Sequence changes in a minibinder against a Clostridioides difficile AraC family protein

The target was the AraC family ligand binding domain-containing protein of Clostridioides difficile.

Target sequence: MAIYLEMPKLIHEFPFRSLSNEGKVLTTPHWHKEIEILLITEGVVNLFINDKPMQLKKGEIVIIKGGDIHYILPSPGSERLVFQFDISFFNDLILLNEEKESLINLFSSIKKCSRDWSAKISKSVFDILIDIYNEDLYKIEGYSYAIKGKMYNLIPILYRQIPREIEENTVEYEITLKRY

Starting minibinder: REYVYLNEEQMYLAGEFYLIFLEWFYENNPDATEEEALALYNAAQEILYDYLDTGRSKGLTAEEAFRAVMEEVAAQ

Structure prediction before any mutation:
């Protein structure tokens, strides 16, 4: 099966979308430059990211960085929310290339699954994402400002409160040191 | 059983099975719809998950499991 490049249809000035998928959707291996966040609302979702399996349950969240190859096994009875956005969504604040690179590096370095986050932080991110989805779904007057504000609220949480991934070799070294 | 909980080994087998199915299906049905692919896959997946639940998948590669499962699908 060839891995394909997905091109999410995003508005240039507002490169964000959200949608709801049922688990009986056929999802083939693909990648895109946009960051994708999955929030499981019902059942169990069996996901692969760069050929590594991940099983997600109701209430769990995963952040898939740009360029990661991913696919989901058809999972009847499951449901998920999907959030896709480009880093340029934050361009109205990013003043320096260093800040842009820092944000790109942030999404590459955090532990991507909410299972590895504190329960308090997982709930905070969950509530923010649900609010964003509802704003995008209903589009009540002012909704684009609400989405902007809530997306910006996520960024400090990712920087300050979500643990970072440790490279495979680094993880083995840290585990050894902790036992001393 | 409404949801299937797979352990890591079962996840790898199911993932490889899925990729083999997709390649085989579209190679033989290049103009098929996603709905047609999904319908056949759902039938195959039901049998595969029964193999996982009953231990019949032990010792099988994903290719071997695919052949066995699709033979059962064809026999229906």

All structures and binding outcomes described here were computed, not measured.

The first mutant carried E2D and was predicted to hold the target about as tightly as the template, meaning the best design so far, here the starting sequence. Glu2, in the binder's N-terminal loop, only grazed target Pro76, and the shorter Asp grazed Pro76 and Gly77. Keeping the charge at so marginal a contact apparently mattered little, and the change was not retained.

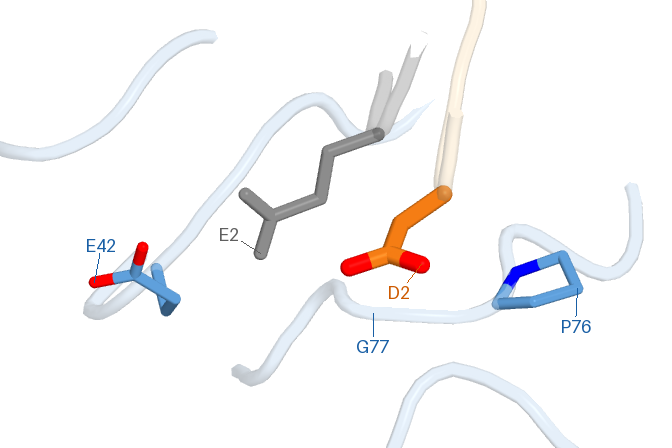
E2D near target Glu42, Pro76 and Gly77, with the old side chain in gray, the new one in orange and target residues in blue. Dashes in these pictures mark polar contacts in a single prediction; some don't hold up in repeat predictions, and the text doesn't count them.

M11F/Y12E/Y41Q was predicted to be strongly affinity-reducing. In the template, Met11 of helix 1 lay against target Asn46, Phe48 and Pro53, binder Tyr12 against Pro53, and Tyr41 of helix 2 against target Pro74. The mutant could not be placed reliably on the target. Replacing two aromatic rings with polar groups and a flexible methionine with a rigid ring may have disrupted this packing, but the three effects could not be separated.

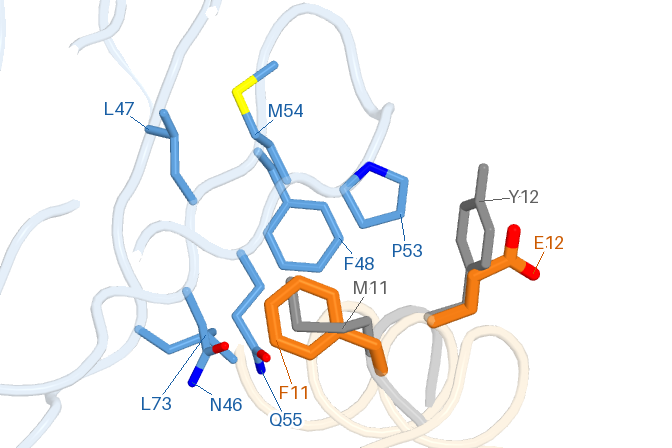
M11F and Y12E laid onto the template's pose, near target Asn46, Phe48 and Pro53.

The complex formed with L6D was predicted to be much tighter than with the template. Leu6, in the N-terminal loop, had made a backbone hydrogen bond to target Gln55, whereas Asp6 had no persistent target contact. Its neighbors shifted: binder Tyr3 gained a backbone hydrogen bond to target Asn46 and packing on Pro76, and binder Tyr5 moved from Val44 to Asn46. Tyr3 also left target Gly43, and Met11 left Phe48. The benefit therefore seemed indirect, perhaps because an aspartate just ahead of helix 1 favored a better-fitting loop conformation. L6D became the template.

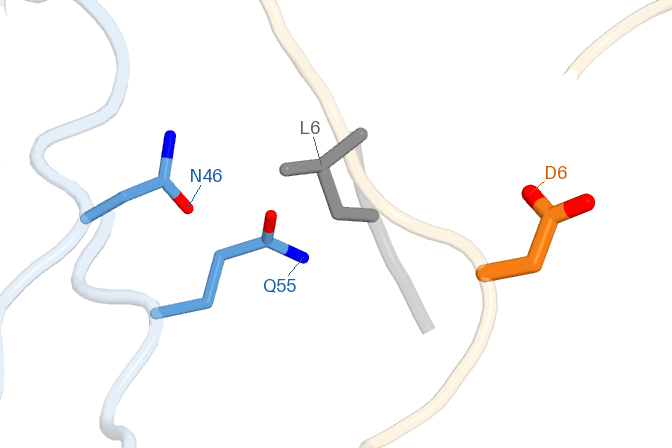
L6D with target Asn46 and Gln55.

The A14V mutant was expected to bind much more weakly than this new template. Both Ala14 and Val14, in helix 1, only brushed target Leu73. Binder Tyr3 gained contacts with target Ser75, but Tyr5 lost its backbone hydrogen bond to Gln55, Glu8 its packing on Pro53, and Met11 its packing on Asn46. The branched valine, which suits helices less well than alanine, may have displaced this end of the binder.

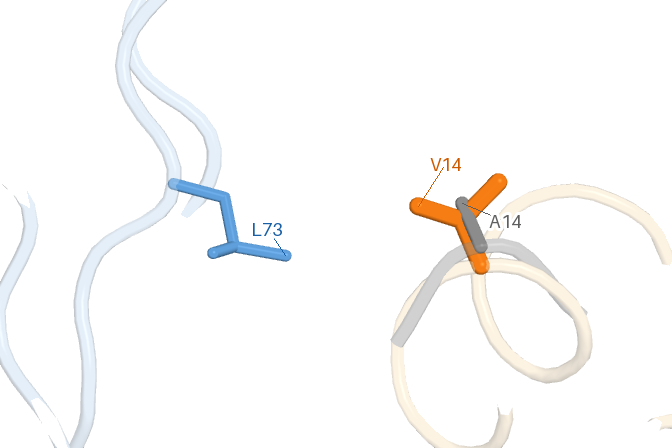
A14V beside target Leu73.

With E2R/E8Q, the modelled complex became less stable. Binder Glu2, which in the current template packed on target Val44, gave way to an arginine that hardly reached it. Likewise, Gln8 in helix 1 kept little of the contact between Glu8 and target Pro53. Tyr3 gained packing on target Ser75, evidently without compensating. Either the loosened packing or the loss of two negative charges could have been responsible.

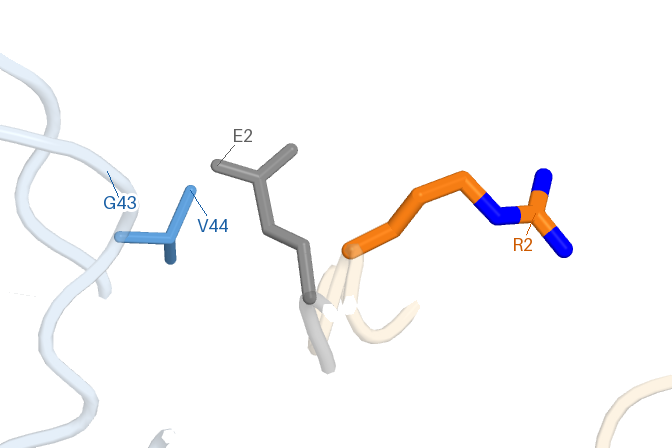
E2R near target Gly43 and Val44.

After Y5A, the binder was predicted to hold the target more loosely than the template did. Binder Tyr5 had packed on Asn46 and made a backbone hydrogen bond to Gln55, both in target strands, while Ala5 kept only a faint contact with Gln55. The Glu8 contact with target Pro53 and the Met11 contact with Asn46 also disappeared. The ring thus appeared to seat both the loop backbone and the start of helix 1.

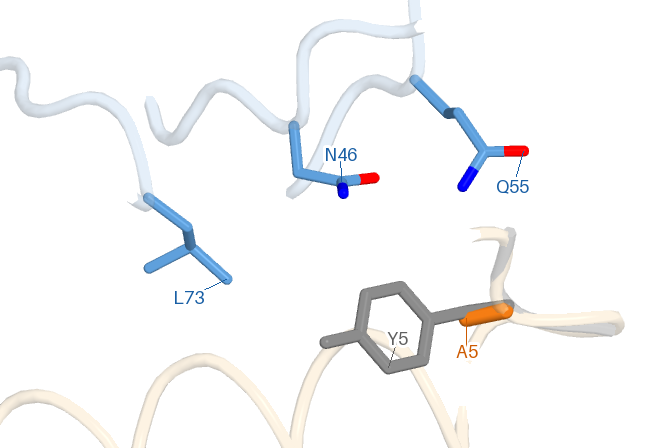
Y5A with target Asn46, Gln55 and Leu73.

M11I/Y18N was computed to be strongly affinity-reducing. Binder Met11 had spanned target Asn46, Pro53, Met54 and Gln55. Tyr18, further along helix 1, had packed among target Leu26, Tyr71, Leu73 and Pro74 and hydrogen-bonded to the backbone of Thr27. No dependable binding mode emerged for the mutant. Asparagine was probably too small and polar for that hydrophobic site, and isoleucine lacks the reach of methionine, although neither was tested alone.

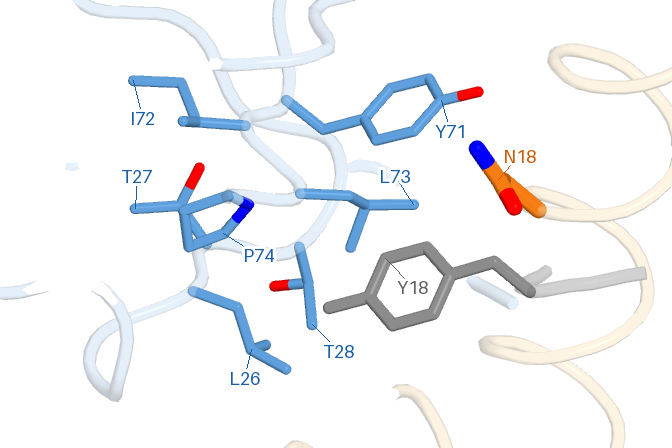
Y18N among target Leu26, Thr27, Tyr71, Leu73 and Pro74.

The modelled complex bearing G15E was likely looser than with the template. Gly15 of helix 1 had lain lightly against target Phe48, Tyr71 and Leu73. Glu15 packed on both aromatic rings and hydrogen-bonded to Tyr71, and binder Tyr12 gained contacts with Phe48 and the Asp51 backbone. However, the new carboxylate sat close to that of target Asp51, and Met11 lost its contact with Met54. Charge repulsion plausibly outweighed the added contacts.

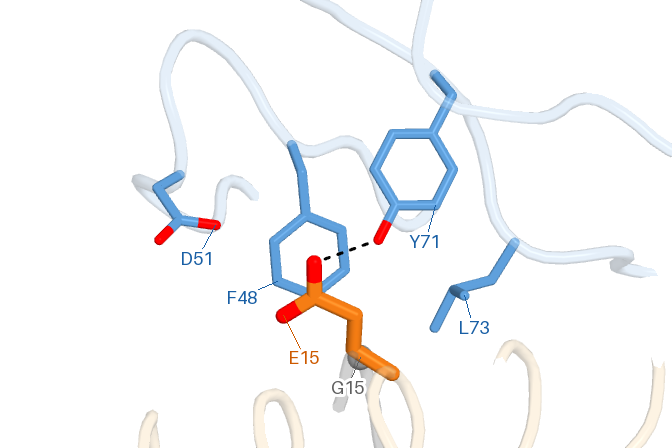
G15E with target Phe48, Asp51, Tyr71 and Leu73.

One would expect the Y3Q/N42D mutant to bind more weakly than the template. Binder Gln3 preserved the backbone hydrogen bond to target Asn46 and the packing on Pro76, and added Ser75. In helix 2, Asn42 had grazed target Pro74 and Pro76, and Asp42 grazed only Pro76. These small differences did not explain the result, though losing a ring or placing a charge beside the prolines may have been costly.

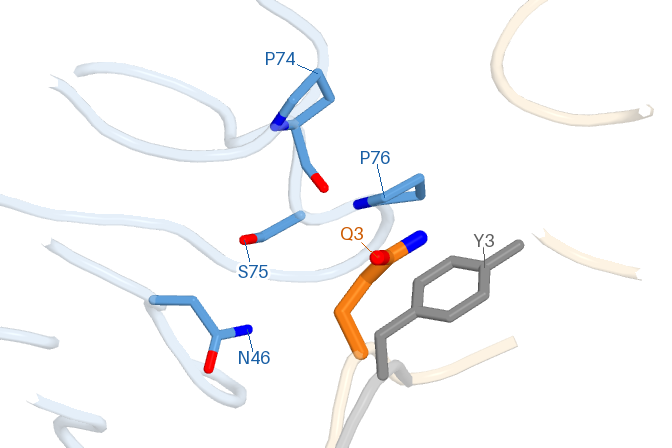
Y3Q with target Asn46, Pro74, Ser75 and Pro76.

With R1K, the complex was predicted to be as stable as before. Arginine and lysine at the binder's N-terminus each made only glancing contact with target Pro76, consistent with a peripheral position indifferent to this conservative exchange. The template remained L6D.

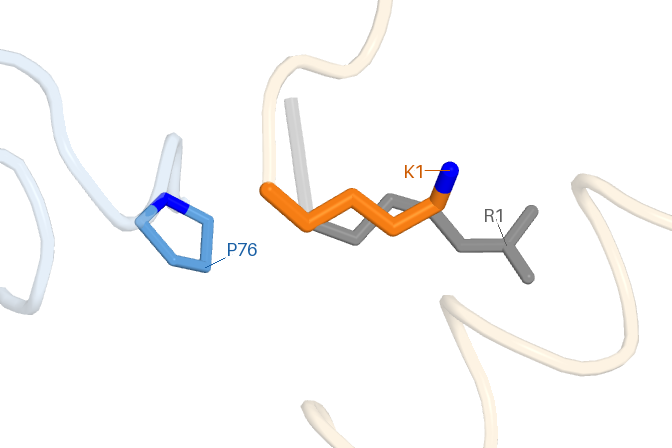
R1K near target Pro76.

After L19Q/E23D/A37R, the binder was predicted to grip the target far more loosely. Leu19 of helix 1 had packed on target Pro29 and Tyr71, whereas Gln19 lay against Met1 and hydrogen-bonded to Asp51 and Tyr71. Binder Asp23 moved closer to Met1 than Glu23 had been, and position 37 in helix 2 traded a slight contact with target Leu26 for one with Thr28. Despite some gains elsewhere, binder Glu8, Met11 and Tyr18 lost packing on Pro53, Asn46 and Pro74, respectively. The new polar contacts seemed a poor substitute for the original packing, though no single change could be blamed.

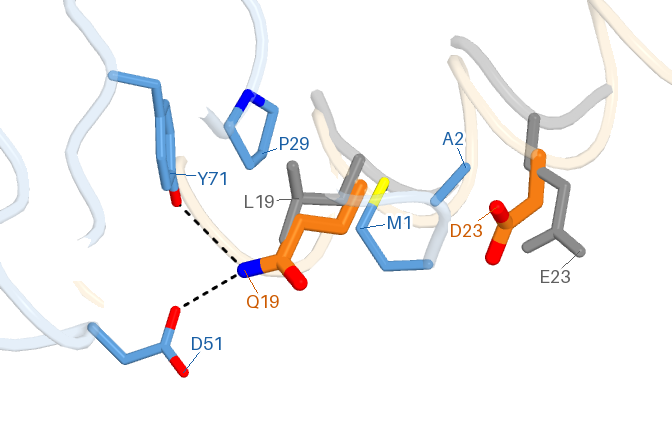
L19Q and E23D with target Met1, Pro29, Asp51 and Tyr71.

The prediction for V4L/Y5Q/E34M was strongly affinity-reducing. In the template, binder Val4 packed on target Val44, Tyr5 engaged Asn46 and Gln55, and Glu34 of helix 2 both packed on target Leu26 and hydrogen-bonded to its backbone. The mutant's position on the target was left uncertain. Loss of the Tyr5 ring was a plausible contributor given Y5A, but the other changes may have added to it.

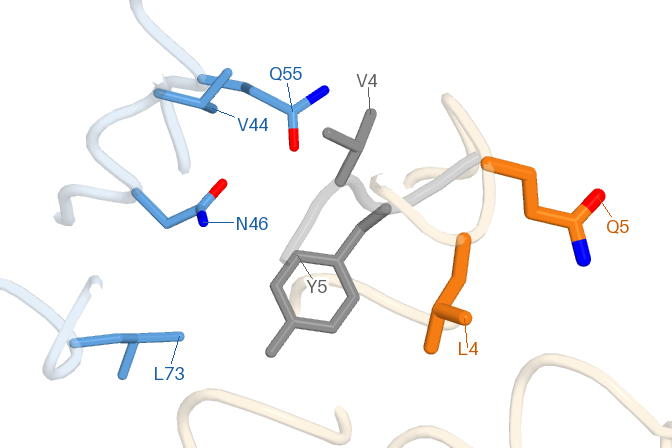
Y5Q and V4L laid onto the template's pose, near target Val44, Asn46, Gln55 and Leu73.

The complex with G15A/Y18H was modelled as much looser than with the template. Binder Ala15 packed on target Phe48 and Tyr71 and made a backbone hydrogen bond to Tyr71. His18 still touched Tyr71 and Pro74 and hydrogen-bonded to the former, but lost Leu26, Leu73 and the bond to Thr27. Binder Met11 and Tyr12 gained contact with Phe48, while Tyr3 left Pro76 and Tyr5 lost its bond to Gln55. The smaller ring may have underfilled its site, or the added methyl may have shifted the helix.

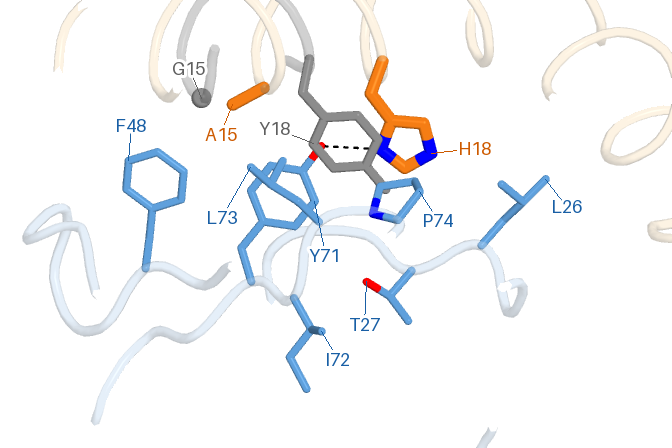
Y18H and G15A with target Leu26, Thr27, Phe48, Tyr71, Leu73 and Pro74.

The A14D/Y18H/L19N mutant was expected to bind far more weakly than the template. It put a charge on the helix 1 position beside target Leu73, shortened the ring that had reached Leu26 and Thr27, and made polar the residue that had covered Pro29 and Tyr71. No convincing arrangement of the complex was found. Together, the changes probably made this face of the helix too polar for the target surface.

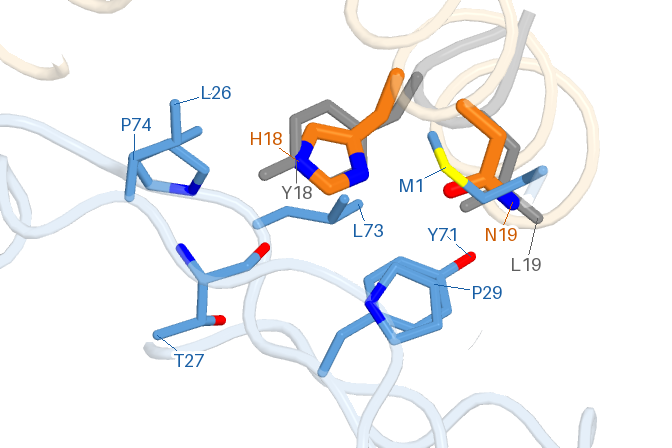
Y18H and L19N with target Leu26, Thr27, Pro29, Tyr71, Leu73 and Pro74.

With Y5E, the predicted complex became much less stable. Like alanine, binder Glu5 scarcely reached target Gln55 and lost the packing on Asn46, and Glu8 again left Pro53. This time Tyr3 also lost its contacts with target Asn46 and Pro76. The result supported a need for the ring and suggested that a negative charge here unsettled the loop further.

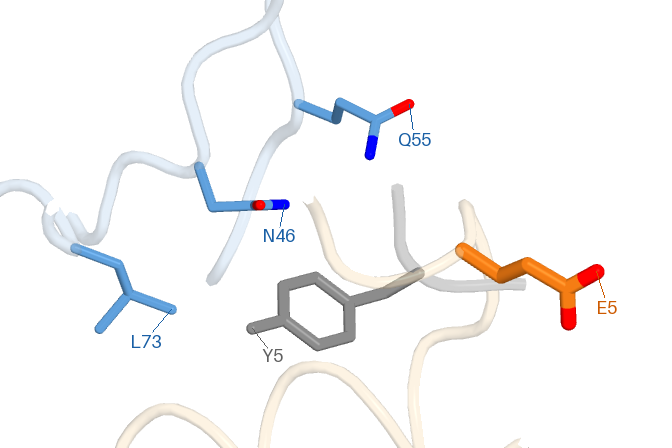
Y5E with target Asn46, Gln55 and Leu73.

After E2Q/N42L/E71A, the binder was predicted to hold the target more tightly than the template did. Where binder Glu2 had packed on target Val44, Gln2 hydrogen-bonded to its backbone and lay against Gly43. Binder Leu42 packed on target Lys24 and Pro76, in place of the faint contacts of Asn42. Position 71, in the binder's helix 3, had no lasting target contact either way, and Glu34 lost its hydrogen bond to target Leu26. An amide donor at position 2 and a nonpolar side chain at 42 were both plausible sources of the gain. All three changes entered the template.

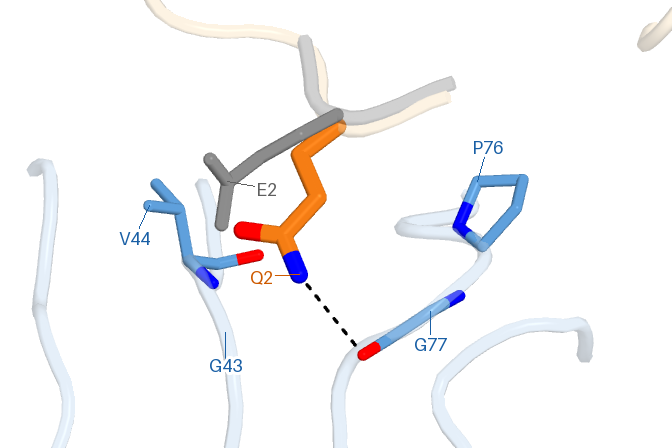
E2Q with target Gly43, Val44, Pro76 and Gly77.

E16R/E34D was predicted to be affinity-enhancing. Neither glutamate nor arginine at position 16 of helix 1 made steady contact with the target, and binder Asp34 packed on target Leu26 as Glu34 had. The only gain was renewed packing of binder Met11 on target Phe48, so the contacts at the changed positions did not explain the improvement. Both changes were carried forward.

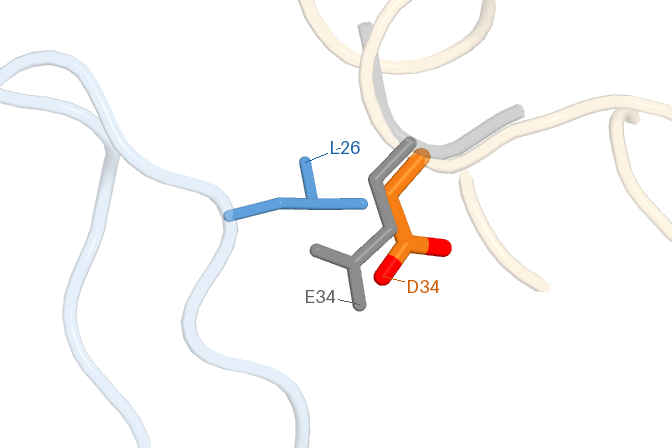
E34D beside target Leu26.

The complex bearing R1L/M11N/L38F was predicted to be far looser than with the updated template. Binder Leu1 lost the slight contact of Arg1 with target Pro76. Asn11 retained only Pro53 from the broad patch that Met11 had covered. In helix 2, Phe38 kept target Lys24, Leu26 and Pro74 but lost Val25. Binder Gln2 also left Gly43, and Tyr3 left Asn46 and Pro76. The shrunken contact at position 11 was a likely contributor, though it was not isolated.

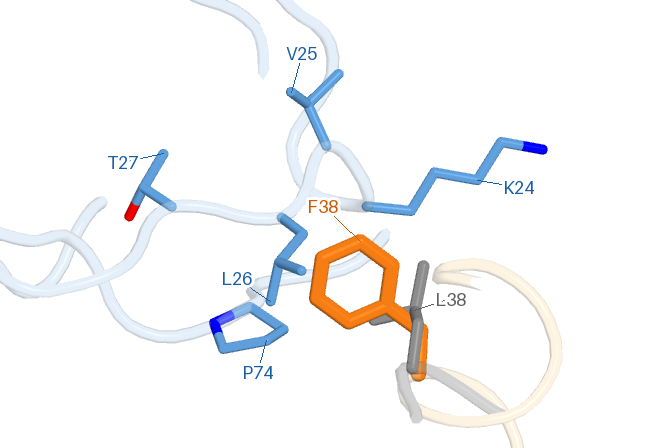
L38F with target Lys24, Val25, Leu26 and Pro74.

The best design overall combined L6D, E2Q/N42L/E71A and E16R/E34D. It had a confidently modelled interface and was predicted to bind far better than the starting minibinder.

Final minibinder: RQYVYDNEEQMYLAGRFYLIFLEWFYENNPDATDEEALALYLAAQEILYDYLDTGRSKGLTAEEAFRAVMAEVAAQ

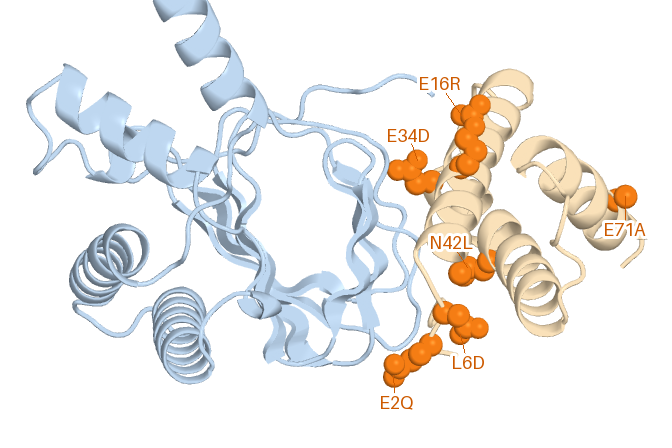
The final complex, with the target in pale blue, the binder in pale orange and side chains differing from the start as orange spheres.

Overall, the predictions favored a binder whose N-terminal loop lay along target Val44, Asn46 and Gln55, with Val4, backbone hydrogen bonds from positions 3 and 5, a tyrosine ring at 5 and aspartate rather than leucine at 6. On helix 1 they favored a long, flexible Met11 across Asn46, Phe48 and Pro53, Tyr18 reaching Leu26, Thr27, Tyr71, Leu73 and Pro74, and nonpolar Leu19 on Pro29 and Tyr71, although these preferences came from combined changes. Leu22 of the same helix covered target Met1, Leu26 and Thr28. On helix 2, Leu38, Tyr41 and Leu42 supplied hydrophobic packing around target Lys24, Pro74 and Pro76, and Gln45 bonded to the Pro74 backbone. The predictions disfavored enlarging Ala14 or Gly15, placing a negative charge near target Asp51, and replacing the binder's packing residues with smaller or more polar ones, even where new hydrogen bonds formed.